The target is the hydrogenase maturation factor HypA.

Target sequence: MHEYSIVAALIEQCESIAAQNNATKIDEITLSVGERSGVEIELLKRAFEAFAEESTICNGAKLIIERQEVLLECKKCGKQTNAQNLKYSQCAHCQSDEVEIIKGRDIVLMRLNMLEC

Starting minibinder sequence: MKRKNVFVFYNLSNQSEAEQALAILQNIIVEEIEKGNLKAARRAADKLRKVAEESGSETVAFQYRLFSRYAERLAKQ

Modelled complex:
Amino acid sequence: MHEYSIVAALIEQCESIAAQNNATKIDEITLSVGERSGVEIELLKRAFEAFAEESTICNGAKLIIERQEVLLECKKCGKQTNAQNLKYSQCAHCQSDEVEIIKGRDIVLMRLNMLEC
Amino acid sequence: MKRKNVFVFYNLSNQSEAEQALAILQNIIVEEIEKGNLKAARRAADKLRKVAEESGSETVAFQYRLFSRYAERLAKQ
Repeated sequence: MHEYSIVAALIEQCESIAAQNNATKIDEITLSVGERSGVEIELLKRAFEAFAEESTICNGAKLIIERQEVLLECKKCGKQTNAQNLKYSQCAHCQSDEVEIIKGRDIVLMRLNMLEC
Repeated sequence: MKRKNVFVFYNLSNQSEAEQALAILQNIIVEEIEKGNLKAARRAADKLRKVAEESGSETVAFQYRLFSRYAERLAKQ
């Protein structure tokens, strides 16, 4: 639902960082996208390609998406585990339902590869 | 030319209320254009413009301009 806004924010950050580094082009952008971020990856990619056409810096850049796995913290046993079988409400160690998602909800711009003049 | 790798670690998930309002309208505009309902798309685009203007945010203004160019191209297909 918010893929267009995320892409616009991404391009803005990319242009700002390129300016700070006196770069003329970005050829690779790496995002970490959480399993529970609510983002449709294919829509995100299409929006990026379309919006990047209007950015001299970002046009043609390769968008690399890394999956950010959900990490659960169990309040009963204290262990941190990944979700199993898309079960975000149960500890994989002790099967308690007293769990909290501590990672896997965010979308993070991780790194950029740029071309310097 | 030289390549440079820059580590950023910027969280894109924290969207302001204005950015969330833009996202809702942007989805409506695209949907109405794809249906061929250009009158409805223009009404939603007018609302989008007003949200961007009233926000006072350069970030929101940038997002509005970028989307508007995309929407114009989409409407011409």

All structures and binding outcomes here are computed predictions, and none has been checked by experiment.

What does p.Thr59Ser do in the binder's third helix, where threonine rests against target Glu12 and hydrogen-bonds to it?

Prediction: The swap is predicted to be harmless. Serine keeps the hydrogen bond without the packing, so threonine's methyl group seems dispensable. Only improvements are carried forward, and the starting design remains the baseline.

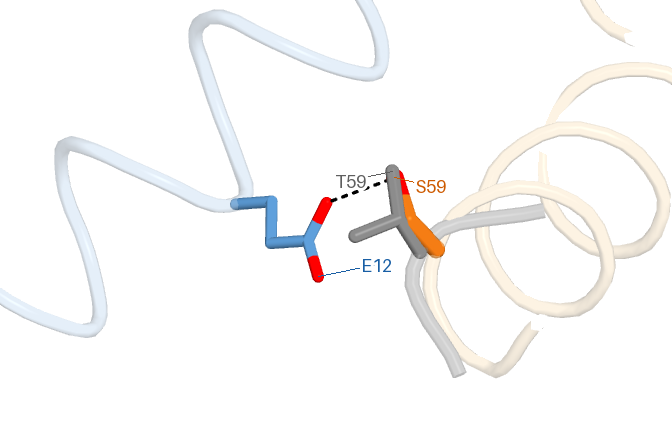
The p.Thr59Ser swap beside target Glu12, with the old side chain gray, the new one orange and target residues blue. These views use one predicted model apiece and draw its polar contacts as dashes; only those that persist from model to model count as bonds in the text.

What about p.Tyr10Phe in the binder's second strand, where tyrosine touches target Gln13 and shares a backbone hydrogen bond with target Leu109?

Prediction: Expected affinity is about the same, and the baseline stays. Phenylalanine preserves both interactions, suggesting that the hydroxyl adds little. Elsewhere, binder Leu66 loses contact with target Glu54.

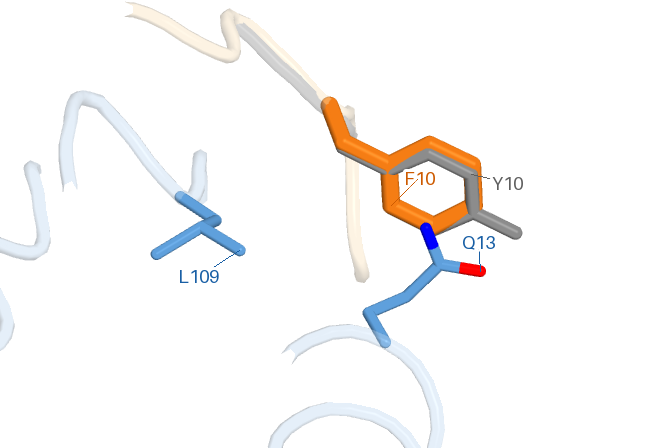
The p.Tyr10Phe swap with target Gln13 and Leu109.

How does p.Thr59Lys fare, putting a positive charge in place of the threonine that bonds to target Glu12?

Prediction: The calculation neither favors nor disfavors it, so it is set aside. Lysine only grazes Glu12, forming no salt bridge and losing the hydrogen bond, which therefore appears to matter little.

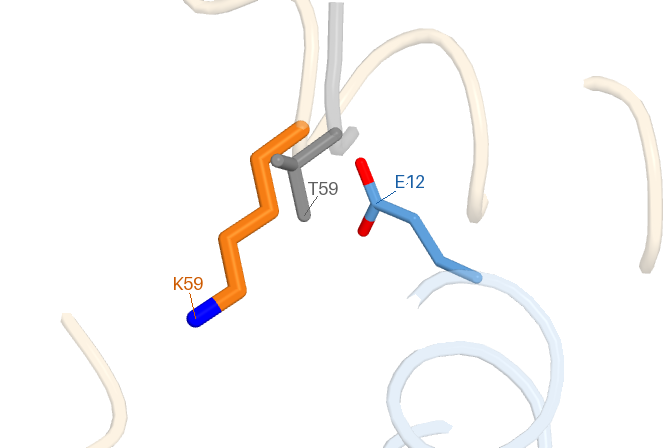
The p.Thr59Lys swap next to target Glu12.

What follows from p.Leu12Phe? This binder loop leucine nestles among target Ile6, Ala9, Leu10 and Ile107, and its backbone bonds to that of Ile107.

Prediction: The candidate is predicted to bind worse and is dropped. Its placement is too uncertain to assign contacts, but a rigid ring may fit poorly in a hydrophobic pocket that accommodates leucine.

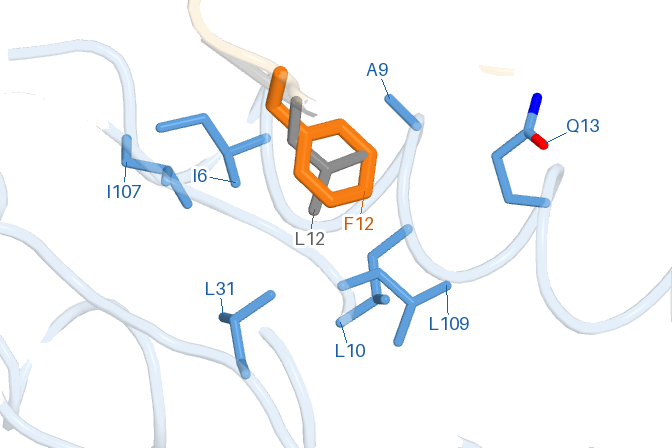
The p.Leu12Phe swap among target Ile6, Ala9, Leu10 and Ile107.

What if p.Leu12Gly is paired with p.Leu66Ile? Binder Leu12 occupies that pocket, while Leu66, in the third helix, meets target Ala8, Ile11, Phe51 and Glu54.

Prediction: The pair is expected to reduce affinity greatly and is discarded. No reliable bound arrangement emerges. Glycine probably empties the pocket, and isoleucine's branching may disturb helix packing, but their effects cannot be separated.

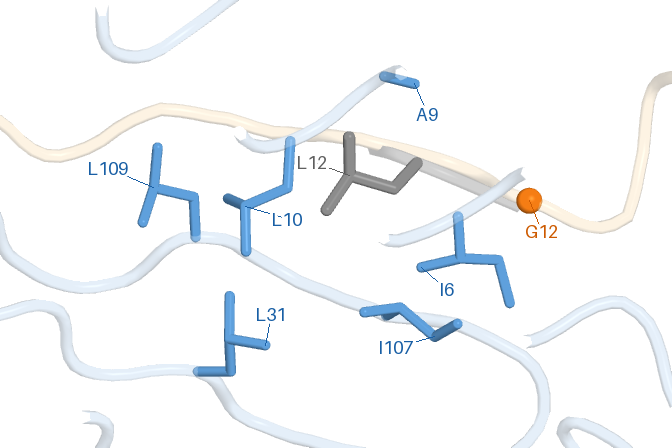
The p.Leu12Gly swap with target Ile6, Ala9, Leu10 and Ile107.

How do p.Phe9Ser, p.Leu22Arg and p.Gln63Arg act together? Binder Phe9, in the second strand, lies against target Met110 and bonds to the backbone of target Leu109. Binder Leu22, in the first helix, brushes target Ser5, and Gln63, in the third, touches target Ala8.

Prediction: The calculation disfavors this candidate, leaving the baseline intact. Its contacts are uncertain. Losing an aromatic surface or crowding the interface with long, charged side chains could each contribute.

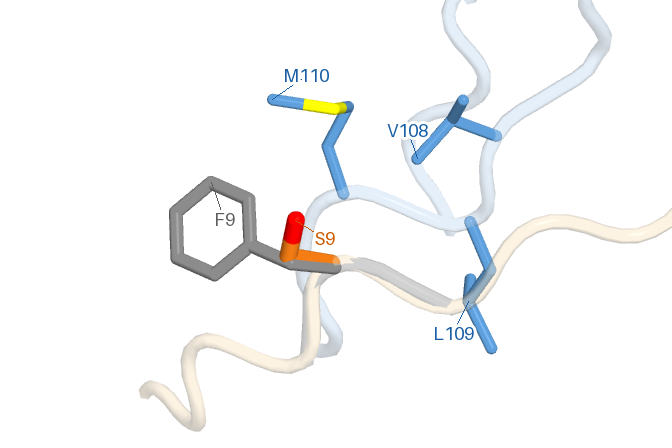
The p.Phe9Ser swap alongside target Val108, Leu109 and Met110.

What comes of p.Leu12Tyr with p.Asn27Val? Besides the pocket leucine, this replaces a first-helix asparagine that touches target Met1 and hydrogen-bonds to its backbone.

Prediction: The combination is predicted to be harmful and is not kept. The binder cannot be placed reliably. Burying tyrosine's hydroxyl may be costly, and valine cannot make a side-chain hydrogen bond, so either could be responsible.

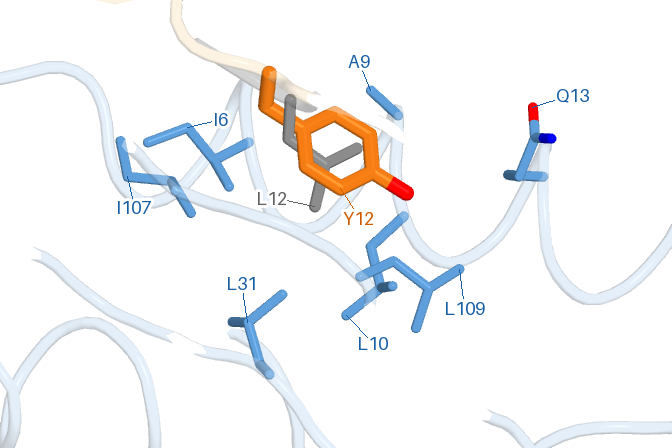
The p.Leu12Tyr swap amid target Ile6, Ala9, Leu10 and Ile107.

What happens with p.Leu12Trp and p.Ala23Gln, which change the pocket leucine and a first-helix alanine lying against target His2?

Prediction: This candidate is predicted to bind far worse, and the baseline holds. There is no dependable structure to interpret, though both swaps add bulk where space may be limited.

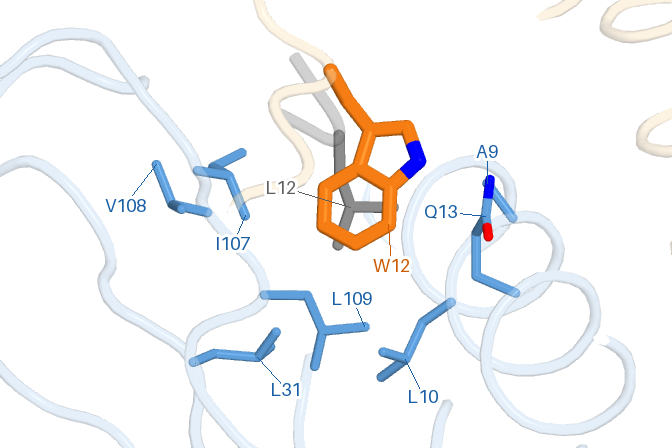
The p.Leu12Trp swap near target Ala9, Leu10, Leu31 and Ile107.

How does the binder's first strand respond to p.Arg3Met and p.Val6Ala? Its Arg3 forms a salt bridge with target Asp27 and touches target Leu115. Its Val6 touches target Met114 and pairs with the backbone of target Leu112.

Prediction: The swaps are predicted to be harmless, without a gain to carry forward. Met3 touches both partners but lacks the salt bridge, and Ala6 keeps only the backbone bond. Binder Asn11 gains a hydrogen bond to target Asp106 as binder Asn5 loses one to target Asn113. Backbone pairing may be what chiefly holds this stretch.

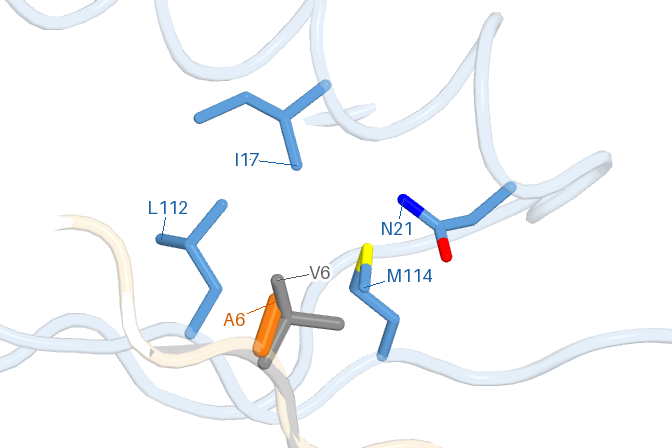
The p.Val6Ala swap with target Ile17, Asn21, Leu112 and Met114.

What is the effect of p.Phe7Tyr plus p.Tyr70Phe? Binder Phe7, in the first strand, leans on target Arg111, and Tyr70, in the third helix, on target Ala50 and Phe51.

Prediction: The pair is expected to enhance affinity and becomes the baseline. Both rings keep their partners, so the contacts do not explain the gain. A hydroxyl may be better suited beside arginine than beside a nonpolar patch, but neither swap is tested alone.

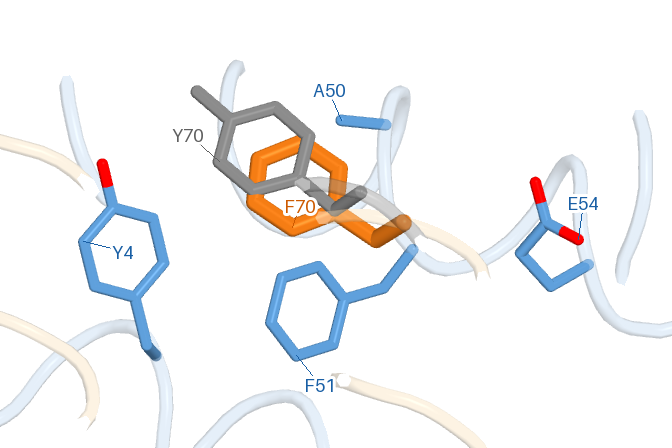
The p.Tyr70Phe swap near target Tyr4, Ala50, Phe51 and Glu54.

What do p.Leu66Lys and p.Arg73Ser do to the third helix? Binder Leu66 sits against target Ala8, Ile11, Phe51 and Glu54. Binder Arg73 forms salt bridges with target Glu53 and Glu54 and bonds to the backbone of target Ala50.

Prediction: They are predicted to be harmful, and neither is kept. Lys66 retains only Phe51, Ser73 makes no lasting contact, and neighboring interactions shift, with binder Thr59 releasing target Glu12. Lost hydrophobic packing and lost charge pairing are both plausible causes.

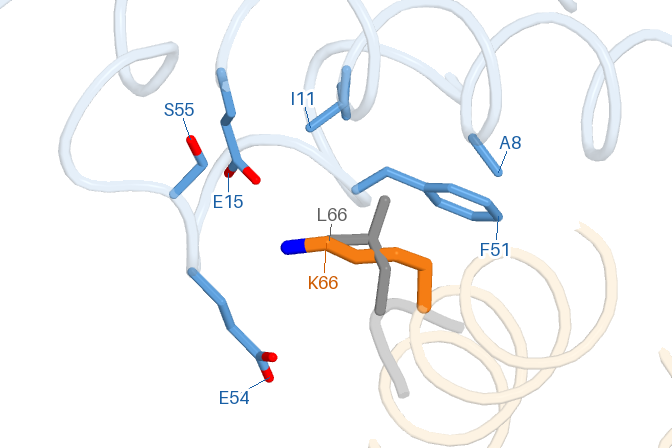
The p.Leu66Lys swap among target Ala8, Ile11, Phe51 and Glu54.

And p.Arg69Glu with p.Arg73Asp? On the same binder helix, Arg69 touches target Glu54, while Arg73 pairs with target Glu53 and Glu54.

Prediction: Disfavored by the calculation, this candidate is dropped. Glu69 still touches Glu54, but the salt bridges vanish and both new carboxylates lie near that target acid. Repulsion probably adds to the loss.

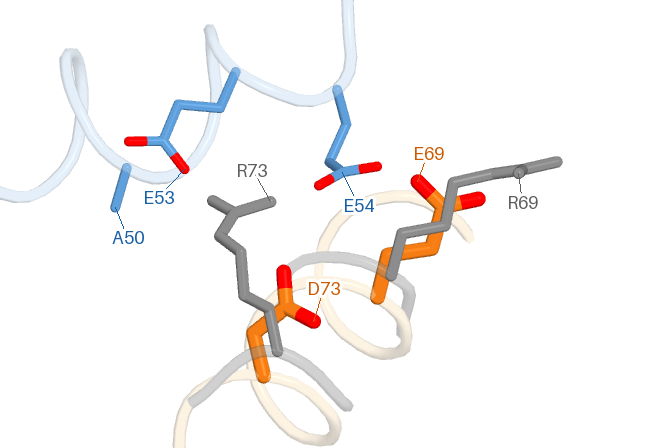
The p.Arg69Glu and p.Arg73Asp swaps facing target Ala50, Glu53 and Glu54.

How does p.Asn5Glu fare alongside p.Thr59Ser? In the baseline, first-strand Asn5 only skims target Arg111, Leu112 and Asn113, while binder Thr59 touches and bonds to target Glu12.

Prediction: Computed affinity hardly moves, so the baseline stands. Glu5 forms a salt bridge with target Arg111 and touches Asn113, and Ser59 keeps its hydrogen bond. The cost of stripping water from the charges may offset the new attraction.

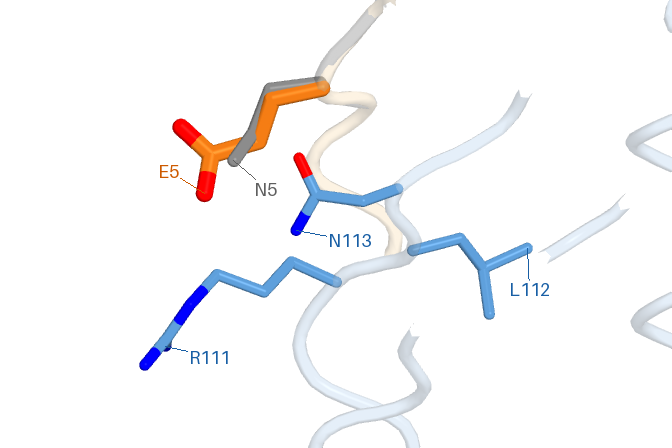
The p.Asn5Glu swap opposite target Arg111, Leu112 and Asn113.

What if p.Thr59Ser comes with p.Gln15Phe? Binder Thr59 bonds to target Glu12, and Gln15, in a binder loop, hydrogen-bonds to the side chain and backbone of target Ser5.

Prediction: The candidate is predicted to bind better, and both swaps enter the baseline. Phe15 trades those bonds for packing against target His2 and Ile6, while Ser59 still bonds to Glu12. Among other shifts, binder Ser13 gains a hydrogen bond to target Asp106, and binder Gln26 and Phe67 reach target Tyr4. Since p.Thr59Ser alone changes little in the starting design, the new ring is the likelier contributor.

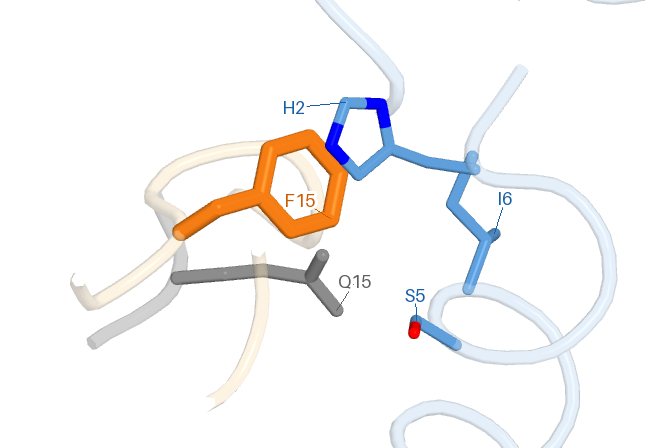
The p.Gln15Phe swap with target His2, Ser5 and Ile6.

What does p.Gln20Asn change in the binder's first helix, where glutamine makes only glancing contact with target His2?

Prediction: This swap is predicted to be helpful and joins the baseline. Asn20 hydrogen-bonds to His2, probably because the shorter side chain positions its amide better. Binder Ser13 and Gln63 also gain packing against target Asp106 and Ser5, respectively.

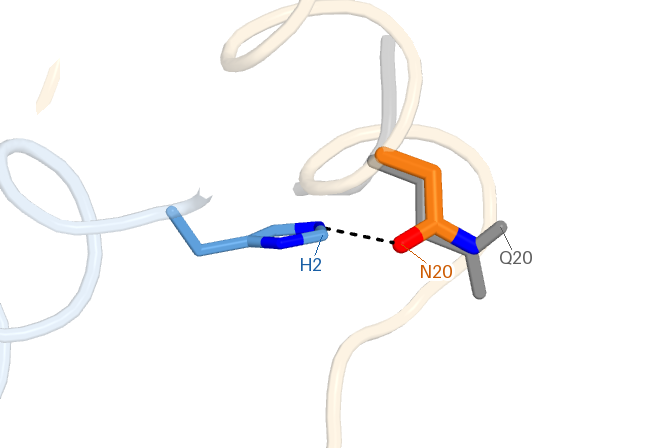
The p.Gln20Asn swap beside target His2.

What results from p.Met1Gly, p.Asn5Glu and p.Asn27Arg? The binder's terminal Met1 touches target Leu115, its Asn5 skims target Arg111, Leu112 and Asn113, and its Asn27 bonds to the backbone of target Met1.

Prediction: The calculation favors the trio, which is adopted. Gly1 merely brushes target Glu116 and Cys117, and Arg27 has no stable partner. Glu5 forms a salt bridge with target Arg111, and binder Arg3 gains one with target Glu28. These pairings may help, but the same Glu5 bridge brings no gain in an earlier candidate, and no single swap can be credited.

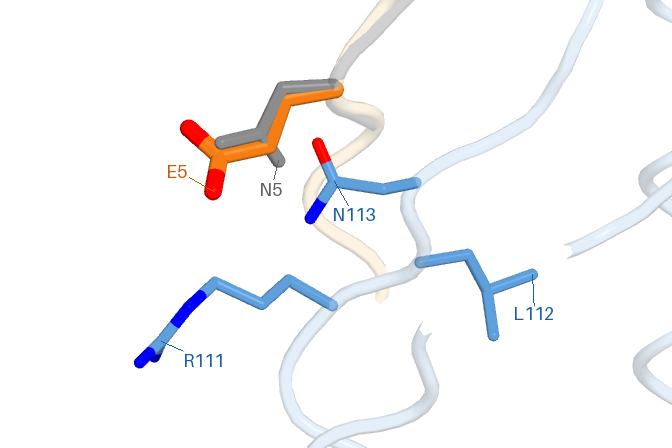
The p.Asn5Glu swap with target Arg111, Leu112 and Asn113.

This last candidate is the best overall and is predicted to bind far better than the start. It carries p.Met1Gly, p.Asn5Glu, p.Phe7Tyr, p.Gln15Phe, p.Gln20Asn, p.Asn27Arg, p.Thr59Ser and p.Tyr70Phe.

Final sequence: GKRKEVYVFYNLSNFSEAENALAILQRIIVEEIEKGNLKAARRAADKLRKVAEESGSESVAFQYRLFSRFAERLAKQ

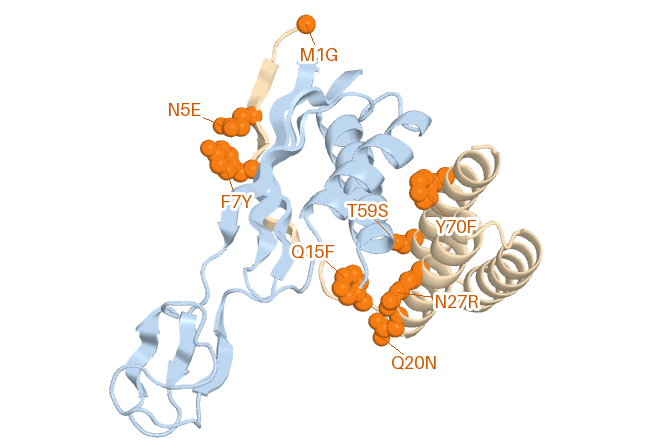
The final complex, with the target pale blue, the binder pale orange and side chains that differ from the start as orange spheres.

Against HypA, the predictions favor a binder whose strands and adjoining loops pair with the target backbone from Ile107 to Glu116, with leucine at binder position 12 filling the hydrophobic pocket. They favor nonpolar side chains at binder positions 66 and 70 against target Phe51, and arginines at 69 and 73 facing the acidic patch of target Glu53 and Glu54. Near target His2, the preferred designs offer an aromatic ring at binder position 15 and a short amide at 20, while binder Tyr7 and Glu5 meet target Arg111.

Binder positions 3, 6, 10 and 59 appear tolerant of the swaps tried. The calculations argue against aromatic residues or glycine at 12 and against acids at 69 and 73 together. Lysine at 66 with serine at 73 is also disfavored, as is serine at 9 with arginines at 22 and 63, though these are judged only in combination.